# Mutating an antibody Fv against an archaeal N-acetyltransferase

Target, an N-acetyltransferase from a Candidatus Verstraetearchaeota archaeon: MSARNQESTYKPIIRESQGLIFIRLAPGKYAFLRYSVNEGKMFINEAYTPEEYRGRGLATKLMEAAVSYAKERNLKIIPVCSFARHYLNKHPELSNLFEQA

Starting Fv, with heavy chain (HC) and light chain (LC): VH: DVQLQESGPSLVKPSQTLSLTCSVTGDSISFYFWSWIRKFPGNRLEYMGYVHYTGRSEYNPSLKSRISITRDTSKNQYYLDLNSVTTEDTATYYCANDDPEYWGQGTLVTVSA VL: DIVLTQSPATLSVTPGNSVSLSCRASQSVLFFLHWYQQKSHESPRLLIKATDVLNSGIPSRFSGSGSGTDFTLSINSVETEDFGMYFCQQGFNSSYTFGGGTKLEIK

Here is the predicted structure of the unmutated complex.
């Protein structure tokens, strides 16, 4: 039981139809990335974490899911939002997966 | 199979505290989120708040000054207390889990002098 | 508060025909929009979660679509057991606002 209790793992969920990768933190509280896919490229357009949940590595977990998704589908990542750009700076080993915005 | 059942008074006088109990079977309230929702005459639903599985509670801002949602894990029950009620608090009160997905049967509470 | 406006308020339909119910949010809720059915003397029943995910045990004639501020619940080939109230509800913020409902009734 408990498929709806993600707090123990903070496992991201991907909704391809909505261009969203998210973690449900509580009723009405979500951390998420918004993305779009066009011409073999995955644009990371927005990252959001509720203020009271910041500093727990949630945005990093969301980016990790985005990287895995892009690798599975042979997509290049365009880091449009500032968090995605900072993530690339911290992970130079991933530079071949990223392109400039 | 999670089941929820509301209990408490059906009539409360204005200015009193409305107190309801939700009894849960089929799972432990030490997991998930446990909510209260009410339905006013005229089919308007209002989410009132929840108790977190750690015991902390969050409330709809419109009710924050007069609502309390608490729990007793040893009885597998959680509670609604709504202070200073008026006739505008007349509604069917539901307990429900997560999102919410599973709902109790609902209990009509009338606030009347 | 995020306001959800459902239309029409009442929808009359002959069984076998298809219908669409509208829910419009006053500001974006992304895709965190849920649909409930409530029949007379029953508790609400979750139909669609997160815009377009059919809840377990719900017939496939129900579907959801939309994003942001505009959402639709579709019922393909309405059956007699489908008559009742339908509510949308946003799960984007902690107020968890519900729409005012659409009554689906036999024509």
């Amino acid at each position: 039981m408990s498929a709806r209790n993600q707090e123990s793992t903070y496992k991201p969920i991907i909704r391809e139809s909505q261009g969203l990768i998210f973690i449900r933190l509580a009723p009405g509280k979500y951390a998420f990335l918004r993305y779009s896919v066009n011409e073999g490229k995955m644009f990371i357009n927005e990252a959001y974490t509720p203020e009271e949940y910041r500093g727990r590595g949630l945005a990093t977990k969301l980016m990790e899911a985005a990287v895995s998704y892009a690798k599975e589908r042979n997509l290049k990542i365009i880091p449009v939002c500032s968090f995605a750009r900072h993530y690339l700076n911290k992970h130079p080993e991933l530079s071949n997966l990223f392109e400039q915005a | 199979d999670v089941q929820l059942q509301e209990s408490g008074p059906s009539l409360v006088k204005p200015s009193q505290t409305l107190s309801l109990t939700c009894s849960v079977t089929g799972d432990s309230i030490s997991f998930y989120f446990w909510s209260w929702i009410r339905k006013f005459p005229g089919n308007r639903l209002e989410y009132m708040g929840y108790v977190h599985y750690t015991g902390r509670s969050e409330y709809n801002p419109s009710l924050k000054s007069r609502i309390s949602i608490t729990r007793d894990t040893s009885k597998n029950q959680y509670y609604l207390d709504l202070n200073s009620v008026t006739t505008e608090d007349t509604a069917t009160y539901y307990c429900a889990n997560d999102d919410p997905e599973y709902w109790g049967q609902g209990t009509l509470v009338t606030v009347s002098a | 508060d995020i306001v959800l406006t459902q239309s029409p308020a009442t929808l009359s339909v002959t069984p076998g025909n298809s219908v669409s119910l509208s829910c419009r949010a006053s500001q974006s809720v992304l895709f965190f929009l849920h649909w409930y059915q409530q029949k007379s003397h029953e508790s609400p029943r979750l139909l669609i979660k997160a815009t377009d995910v059919l809840n377990s045990g719900i017939p496939s004639r129900f579907s959801g679509s939309g994003s942001g501020t505009d959402f639709t619940l579709s019922i393909n080939s309405v059956e007699t057991e489908d008559f009742g109230m339908y509510f949308c509800q946003q799960g984007f913020n902690s107020s968890y606002t519900f729409g005012g409902g659409t009554k689906l009734e036999i024509k």

The structures and their effects on binding are computed, and none has been tested experimentally. Numbering is sequential along each chain, and residues without an HC or LC label belong to the target.

The site spans the target's N-terminal loop and a stretch of strands and loops from R15 to R34. The LC covers a hydrophobic patch formed by L20, F22 and Y30. HC aromatics meet N5, A26 and P27, while HC D98 and HC D99 form salt bridges with R24. Each trial is compared with the parent sequence, the best design up to that point.

## Trial 1: HC D98→Y

The predicted binding call for HC D98→Y is a loss. In CDR-H3, the aspartate pairs with R24, whereas the tyrosine variant cannot be placed reliably on the target. A bulky, neutral ring is probably a poor substitute for a carboxylate beside arginine.

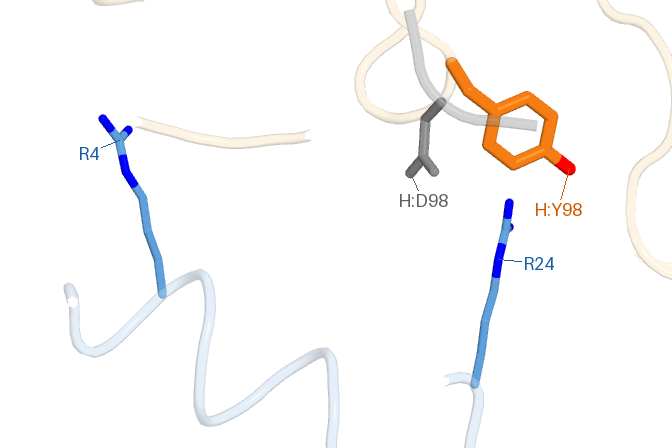
HC D98→Y near R4 and R24, with the old side chain gray, the new one orange and target residues blue. Each close-up shows one of several predicted models, with close polar atoms joined by dashes; a bond that most other predictions lack is treated as absent in the text.

## Trial 2: HC D98→Q + LC L30→V + LC Y96→V

With these mutations, the binder is predicted to bind less tightly. Glutamine removes a charge facing R24, and LC V30 is shorter than the leucine lying against target F32 and R34. LC V96 lacks both the hydroxyl that bonds to R24 and the ring that covers P27 and G28. No dependable complex emerges, and any of these changes could be responsible.

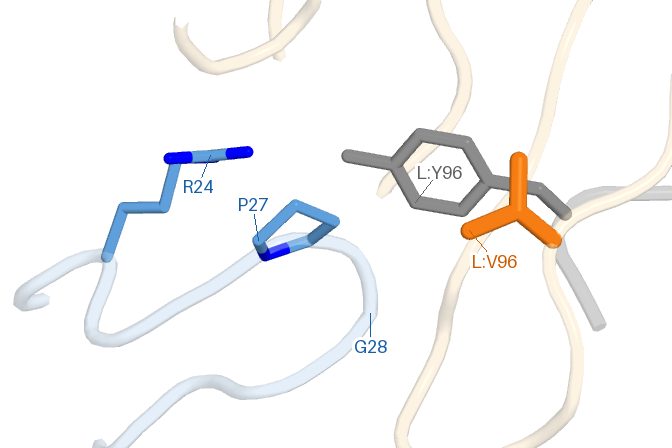
LC Y96→V with R24, P27 and G28.

## Trial 3: HC Y32→R + HC F33→K + LC D52→R

In the presence of these mutations, modeled binding is greatly diminished. The original residues contact N5, the A26–P27 loop and S17, respectively, and the variant has no settled binding mode. Adding positive charge opposite an arginine-rich site plausibly causes repulsion.

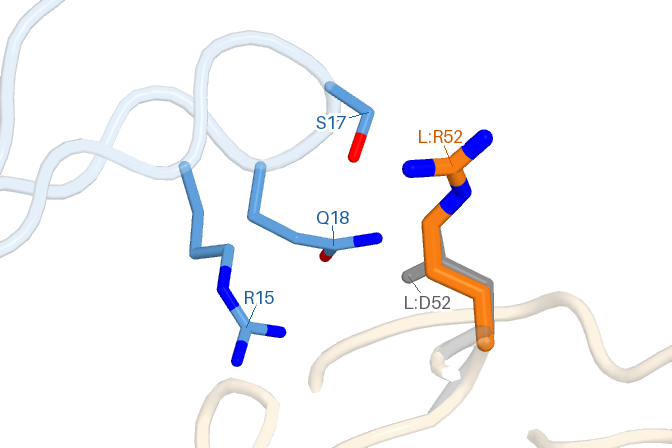
LC D52→R overlaid on the parent's pose, with R15, S17 and Q18.

## Trial 4: HC Y50→I + LC F92→A

This variant loses much of its predicted affinity. HC Y50 in CDR-H2 rests against P27, while LC F92 in CDR-L3 only grazes G28, K29 and Y30. Aromatic rings pair well with proline, which may matter here, but the variant's placement is uncertain and neither mutation is tested alone.

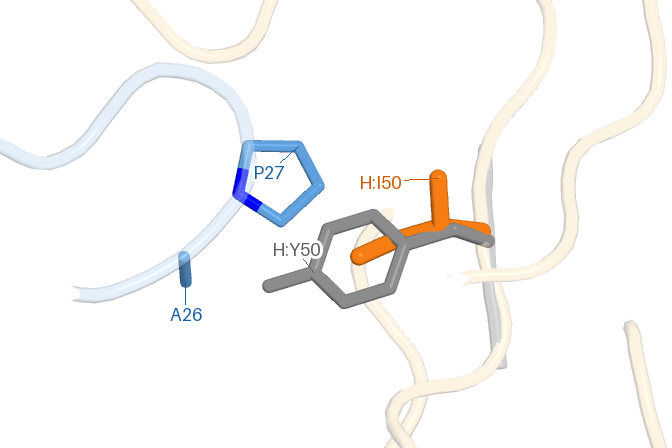
HC Y50→I overlaid on the parent's pose, with A26 and P27.

## Trial 5: HC Y50→K + LC F31→L

With this pair, the modeled association deteriorates sharply. Lysine replaces the ring beside P27 with a flexible cation. Leucine puts a shorter, branched side chain where CDR-L1 meets R15, Q18, L20 and F22. No reliable arrangement results, and the two effects cannot be separated.

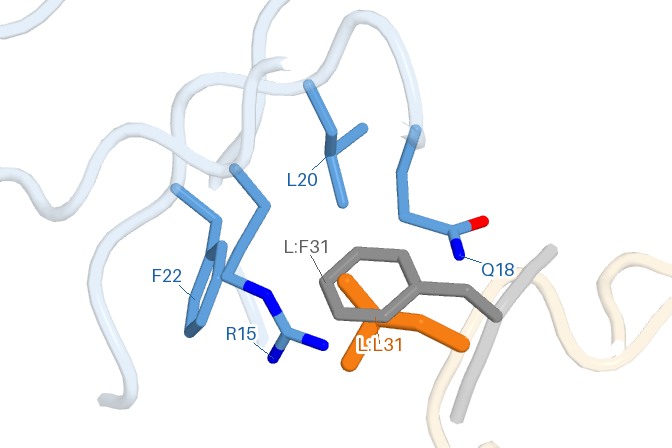
LC F31→L with R15, Q18, L20 and F22.

## Trial 6: LC L30→T

The computed binding call for LC L30→T is a loss. Leucine lies against target F32 and R34, and with threonine the binding mode becomes uncertain. The shorter, more polar side chain probably covers this surface poorly.

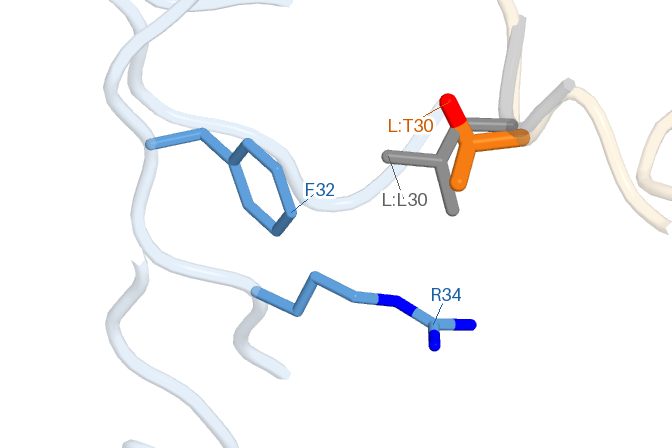
LC L30→T overlaid on the parent's pose, with target F32 and R34.

## Trial 7: HC Y53→S + HC D98→L + LC F32→H

With these mutations, the binder is expected to bind far less tightly. They remove a ring beside N5 and a salt bridge to R24, and put a polar ring where phenylalanine meets L20, F22 and Y30. The variant finds no convincing placement, and the cost may be shared.

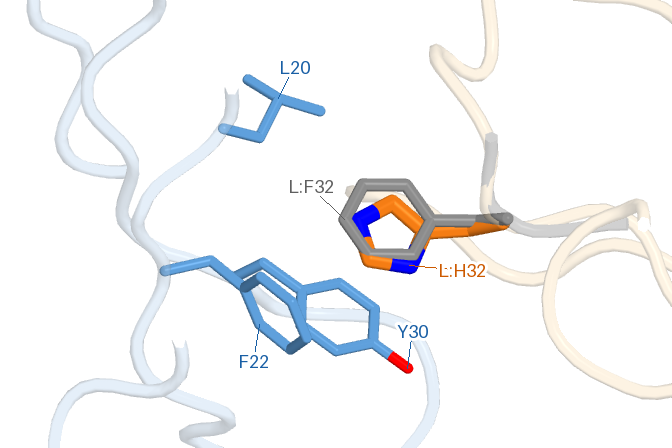
LC F32→H with L20, F22 and Y30.

## Trial 8: HC D99→E + LC G91→A

In the presence of this pair, predicted binding is enhanced. In CDR-L3, glycine only brushes G28 and Y30, whereas the alanine's backbone hydrogen-bonds to Y30. Alanine restricts backbone motion and may steady the loop, although neither mutation is isolated.

The gain comes despite HC E99 giving up the R24 salt bridge, LC D52 losing its bond to S17 and LC Y96 leaving G28. Both mutations enter the parent sequence.

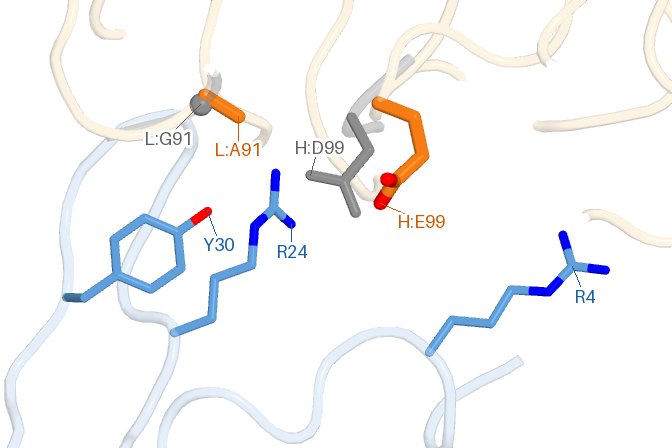
LC G91→A and HC D99→E with R4, R24 and Y30.

## Trial 9: HC Y50→F + HC R56→M + LC F32→L

This variant suffers a large loss of predicted affinity. HC F50 keeps a ring for P27 but lacks the hydroxyl, and HC M56 replaces an arginine that only skims target Y53. LC L32 removes the ring from the hydrophobic patch. That is a plausible cause, but without a dependable complex it remains a guess.

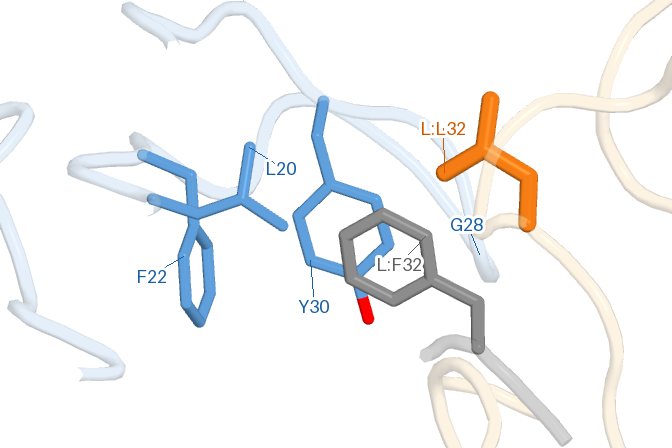
LC F32→L with L20, F22, G28 and Y30.

## Trial 10: LC N93→D

With LC N93→D, the modeled association deteriorates. Both side chains make only marginal contact with G28, but the backbone bond from LC A91 to Y30 disappears. The new charge may disturb CDR-L3, so that a peripheral mutation costs a neighbor its contact.

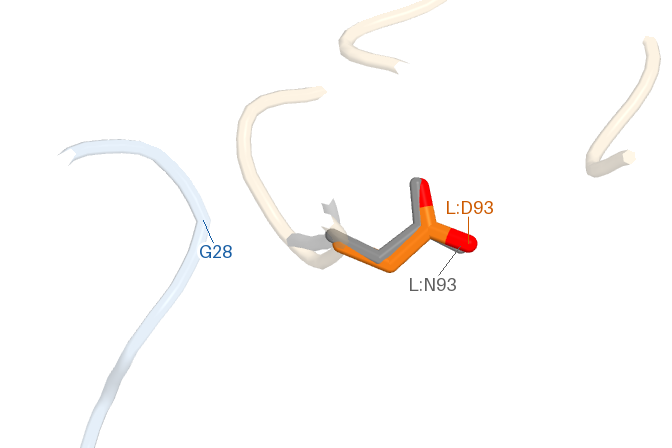
LC N93→D with G28.

## Trial 11: LC F32→Y

The predicted binding call for LC F32→Y is a large loss. Adding just a hydroxyl to the ring against L20, F22 and Y30 leaves the variant without a reliable placement. The patch probably cannot accommodate the extra length or polarity.

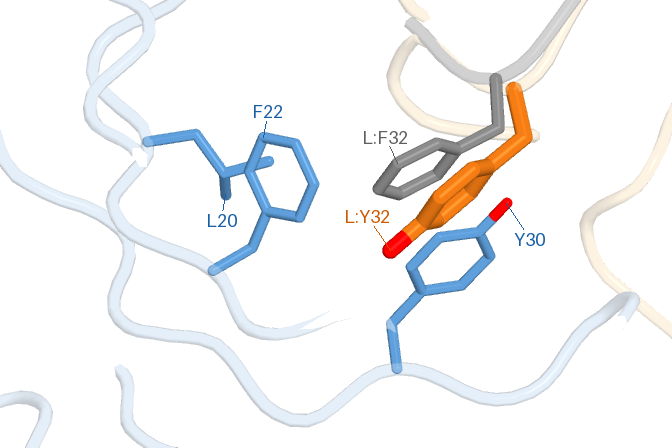
LC F32→Y overlaid on the parent's pose, with L20, F22 and Y30.

## Trial 12: HC D27→T + HC R56→P + LC A50→D

With these mutations, the binder is predicted to bind less tightly. HC position 27 stays off the interface, and HC P56 loses the faint contact with target Y53. In CDR-L2, LC D50 keeps the backbone bond to R15 and adds a salt bridge to R24. HC F33 gains L25, but LC F32 loses L20. Poorer hydrophobic packing or a proline-distorted CDR-H2 may outweigh the new salt bridge.

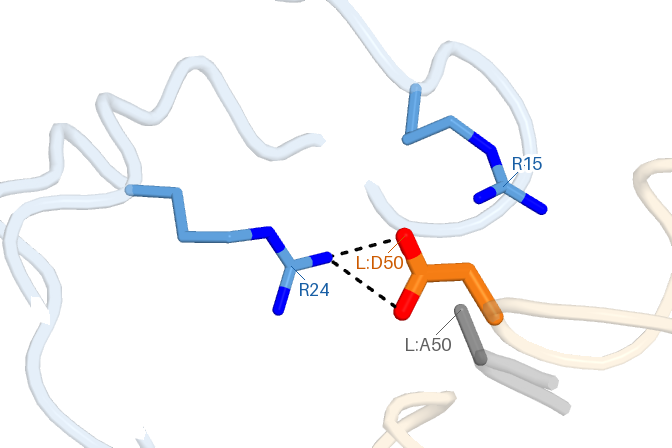
LC A50→D with R15 and R24.

## Trial 13: LC F31→M

In the presence of LC F31→M, computed binding is greatly enhanced. Methionine touches the same residues as phenylalanine, R15, Q18, L20 and F22, so the contacts alone do not explain the gain. Its flexible, unbranched chain may fit this partly polar surface more closely. The mutation joins the parent sequence.

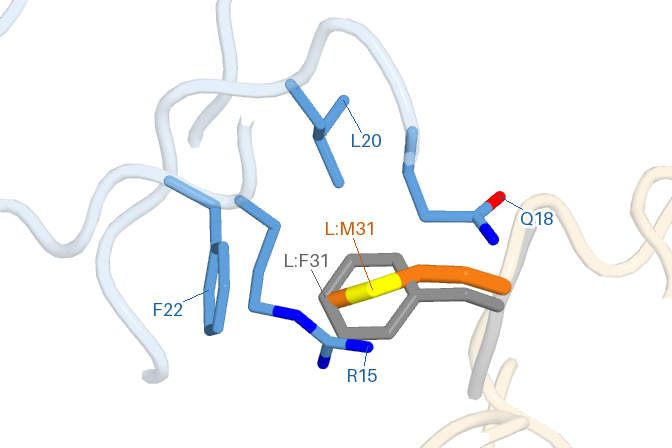
LC F31→M with R15, Q18, L20 and F22.

## Trial 14: HC F31→D + LC T51→A + LC S95→N

This variant gains predicted affinity. In CDR-H1, phenylalanine merely rests against R4, whereas aspartate forms a salt bridge with it and a backbone-to-backbone hydrogen bond with N5. LC position 51 still only grazes Q18, and LC position 95 has no persistent target contact.

New hydrogen bonds also link the HC D98 backbone to R24, LC D52 to Q18, and LC S94 to the P27 backbone. Charge pairing at R4 is an attractive explanation, though unproven among simultaneous mutations. All three pass into the parent sequence.

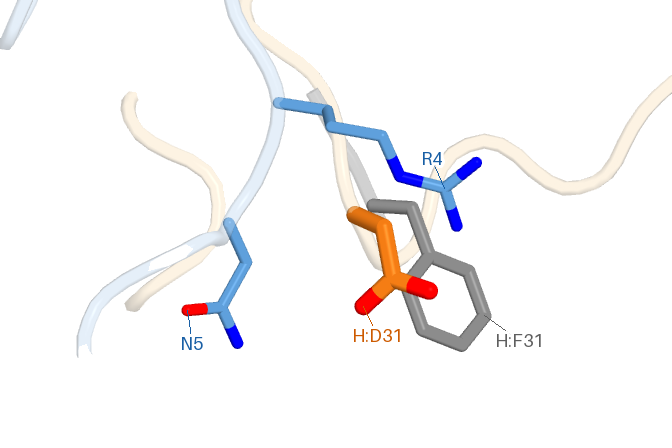
HC F31→D with R4 and N5.

## Trial 15: HC F33→V + LC M31→F

With this pair, the modeled association deteriorates sharply. HC F33 spans A3, A26 and P27, but valine reaches only P27. LC F31 keeps methionine's partners, yet LC L30 loses target F32 and LC F32 loses L20. New contacts, including a hydrogen bond from HC H52 to target Y53, do not compensate. Trial 13 suggests that restoring phenylalanine is costly, leaving the valine's share unclear.

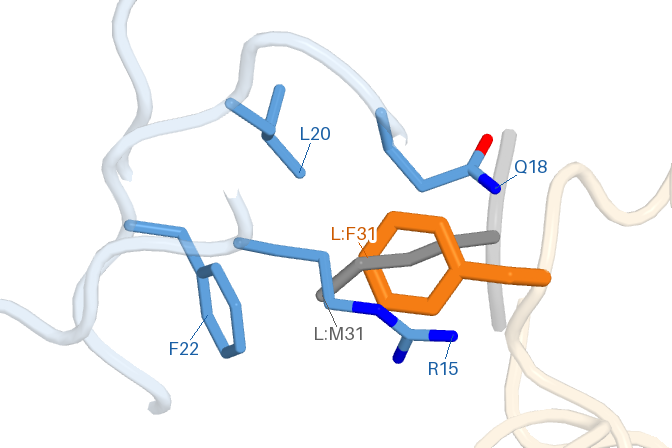
LC M31→F with R15, Q18, L20 and F22.

## Trial 16: LC S94→D

The predicted binding call for LC S94→D is essentially no change. Serine's hydrogen bond to the P27 backbone gives way to glancing contacts with P27, G28 and K29, while HC D98 gains contact with A3. That bond appears dispensable, and the parent sequence stays as it is.

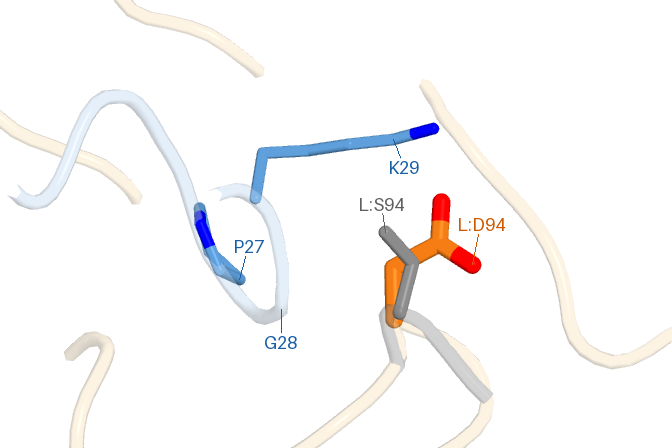
LC S94→D with P27, G28 and K29.

## Trial 17: HC Y32→N + LC S94→D

With this pair, the binder is expected to bind about as tightly. LC D94 behaves as before. HC Y32 lies against R4, whereas asparagine only brushes A3, and the HC D98 backbone bond to R24 is lost. HC D31 gains contact with S2 and backbone bonds with A3 and R4, suggesting that the target's N-terminus adapts. Neither mutation is retained.

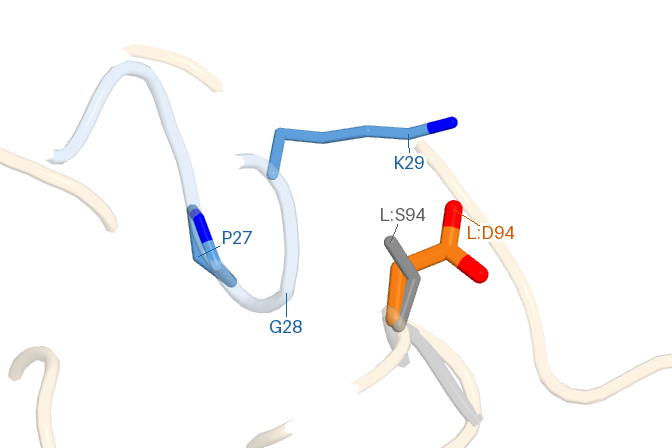
LC S94→D with P27, G28 and K29.

## Trial 18: LC F32→V

In the presence of LC F32→V, predicted binding is greatly diminished. Valine keeps Y30 but no longer reaches L20 or F22. LC M31 loses R15, and the hydrogen bonds from LC A91 and LC S94 vanish, despite new HC contacts at S2 and A3. The phenyl ring probably seats the surrounding LC loops as well as filling the patch.

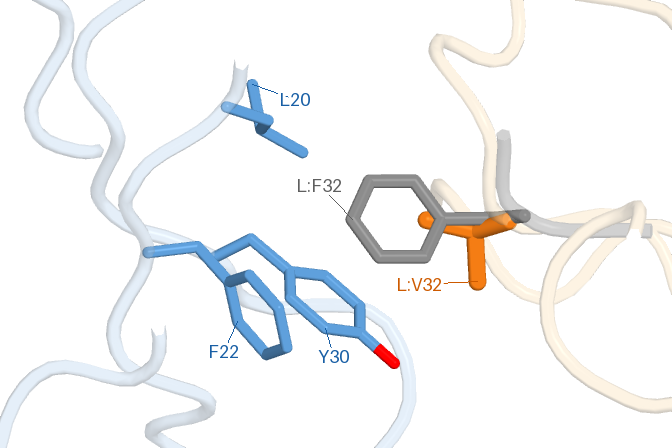
LC F32→V with L20, F22 and Y30.

## The final design

The best design comes from trial 14 and is predicted to bind far better than the starting Fv, with a confidently modeled interface. It carries HC F31→D + HC D99→E + LC F31→M + LC T51→A + LC G91→A + LC S95→N.

Final sequence: VH: DVQLQESGPSLVKPSQTLSLTCSVTGDSISDYFWSWIRKFPGNRLEYMGYVHYTGRSEYNPSLKSRISITRDTSKNQYYLDLNSVTTEDTATYYCANDEPEYWGQGTLVTVSA VL: DIVLTQSPATLSVTPGNSVSLSCRASQSVLMFLHWYQQKSHESPRLLIKAADVLNSGIPSRFSGSGSGTDFTLSINSVETEDFGMYFCQQAFNSNYTFGGGTKLEIK

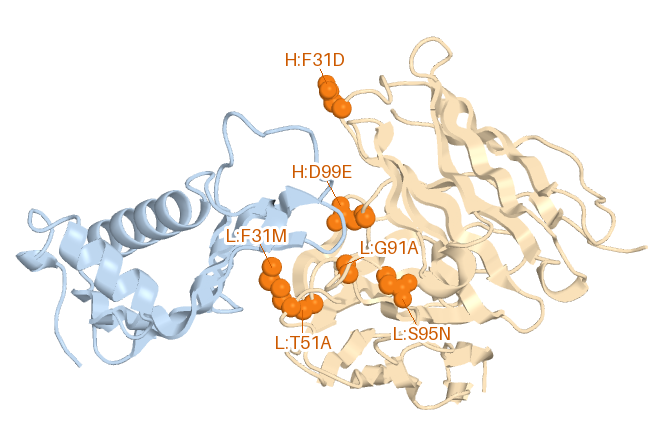
The final complex, with the target pale blue, the binder pale orange and side chains that differ from the start as orange spheres.

## What the target wants from a binder

The predictions favor close hydrophobic packing by CDR-L1: phenylalanine at LC 32 against L20, F22 and Y30, flexible methionine at LC 31, and leucine at LC 30 against target F32 and R34. Single mutations support each choice.

They also favor carboxylates facing the target's arginines, with HC D98 at R24, HC D31 at R4 and LC D52 at R15. Of these, only HC D98 is tested alone. The aromatics around P27, namely HC F33, HC Y50 and LC Y96, and the backbone bond from LC A91 to Y30 seem worth preserving, though the evidence is less direct. HC 32 and LC 94 tolerate the polar replacements tried.

The predictions disfavor shrinking LC F32 or making it more polar, removing the charge of HC D98 and, more tentatively, adding several positive charges. Extra acids are no general remedy, since LC N93→D and the variant containing LC A50→D both lose predicted affinity.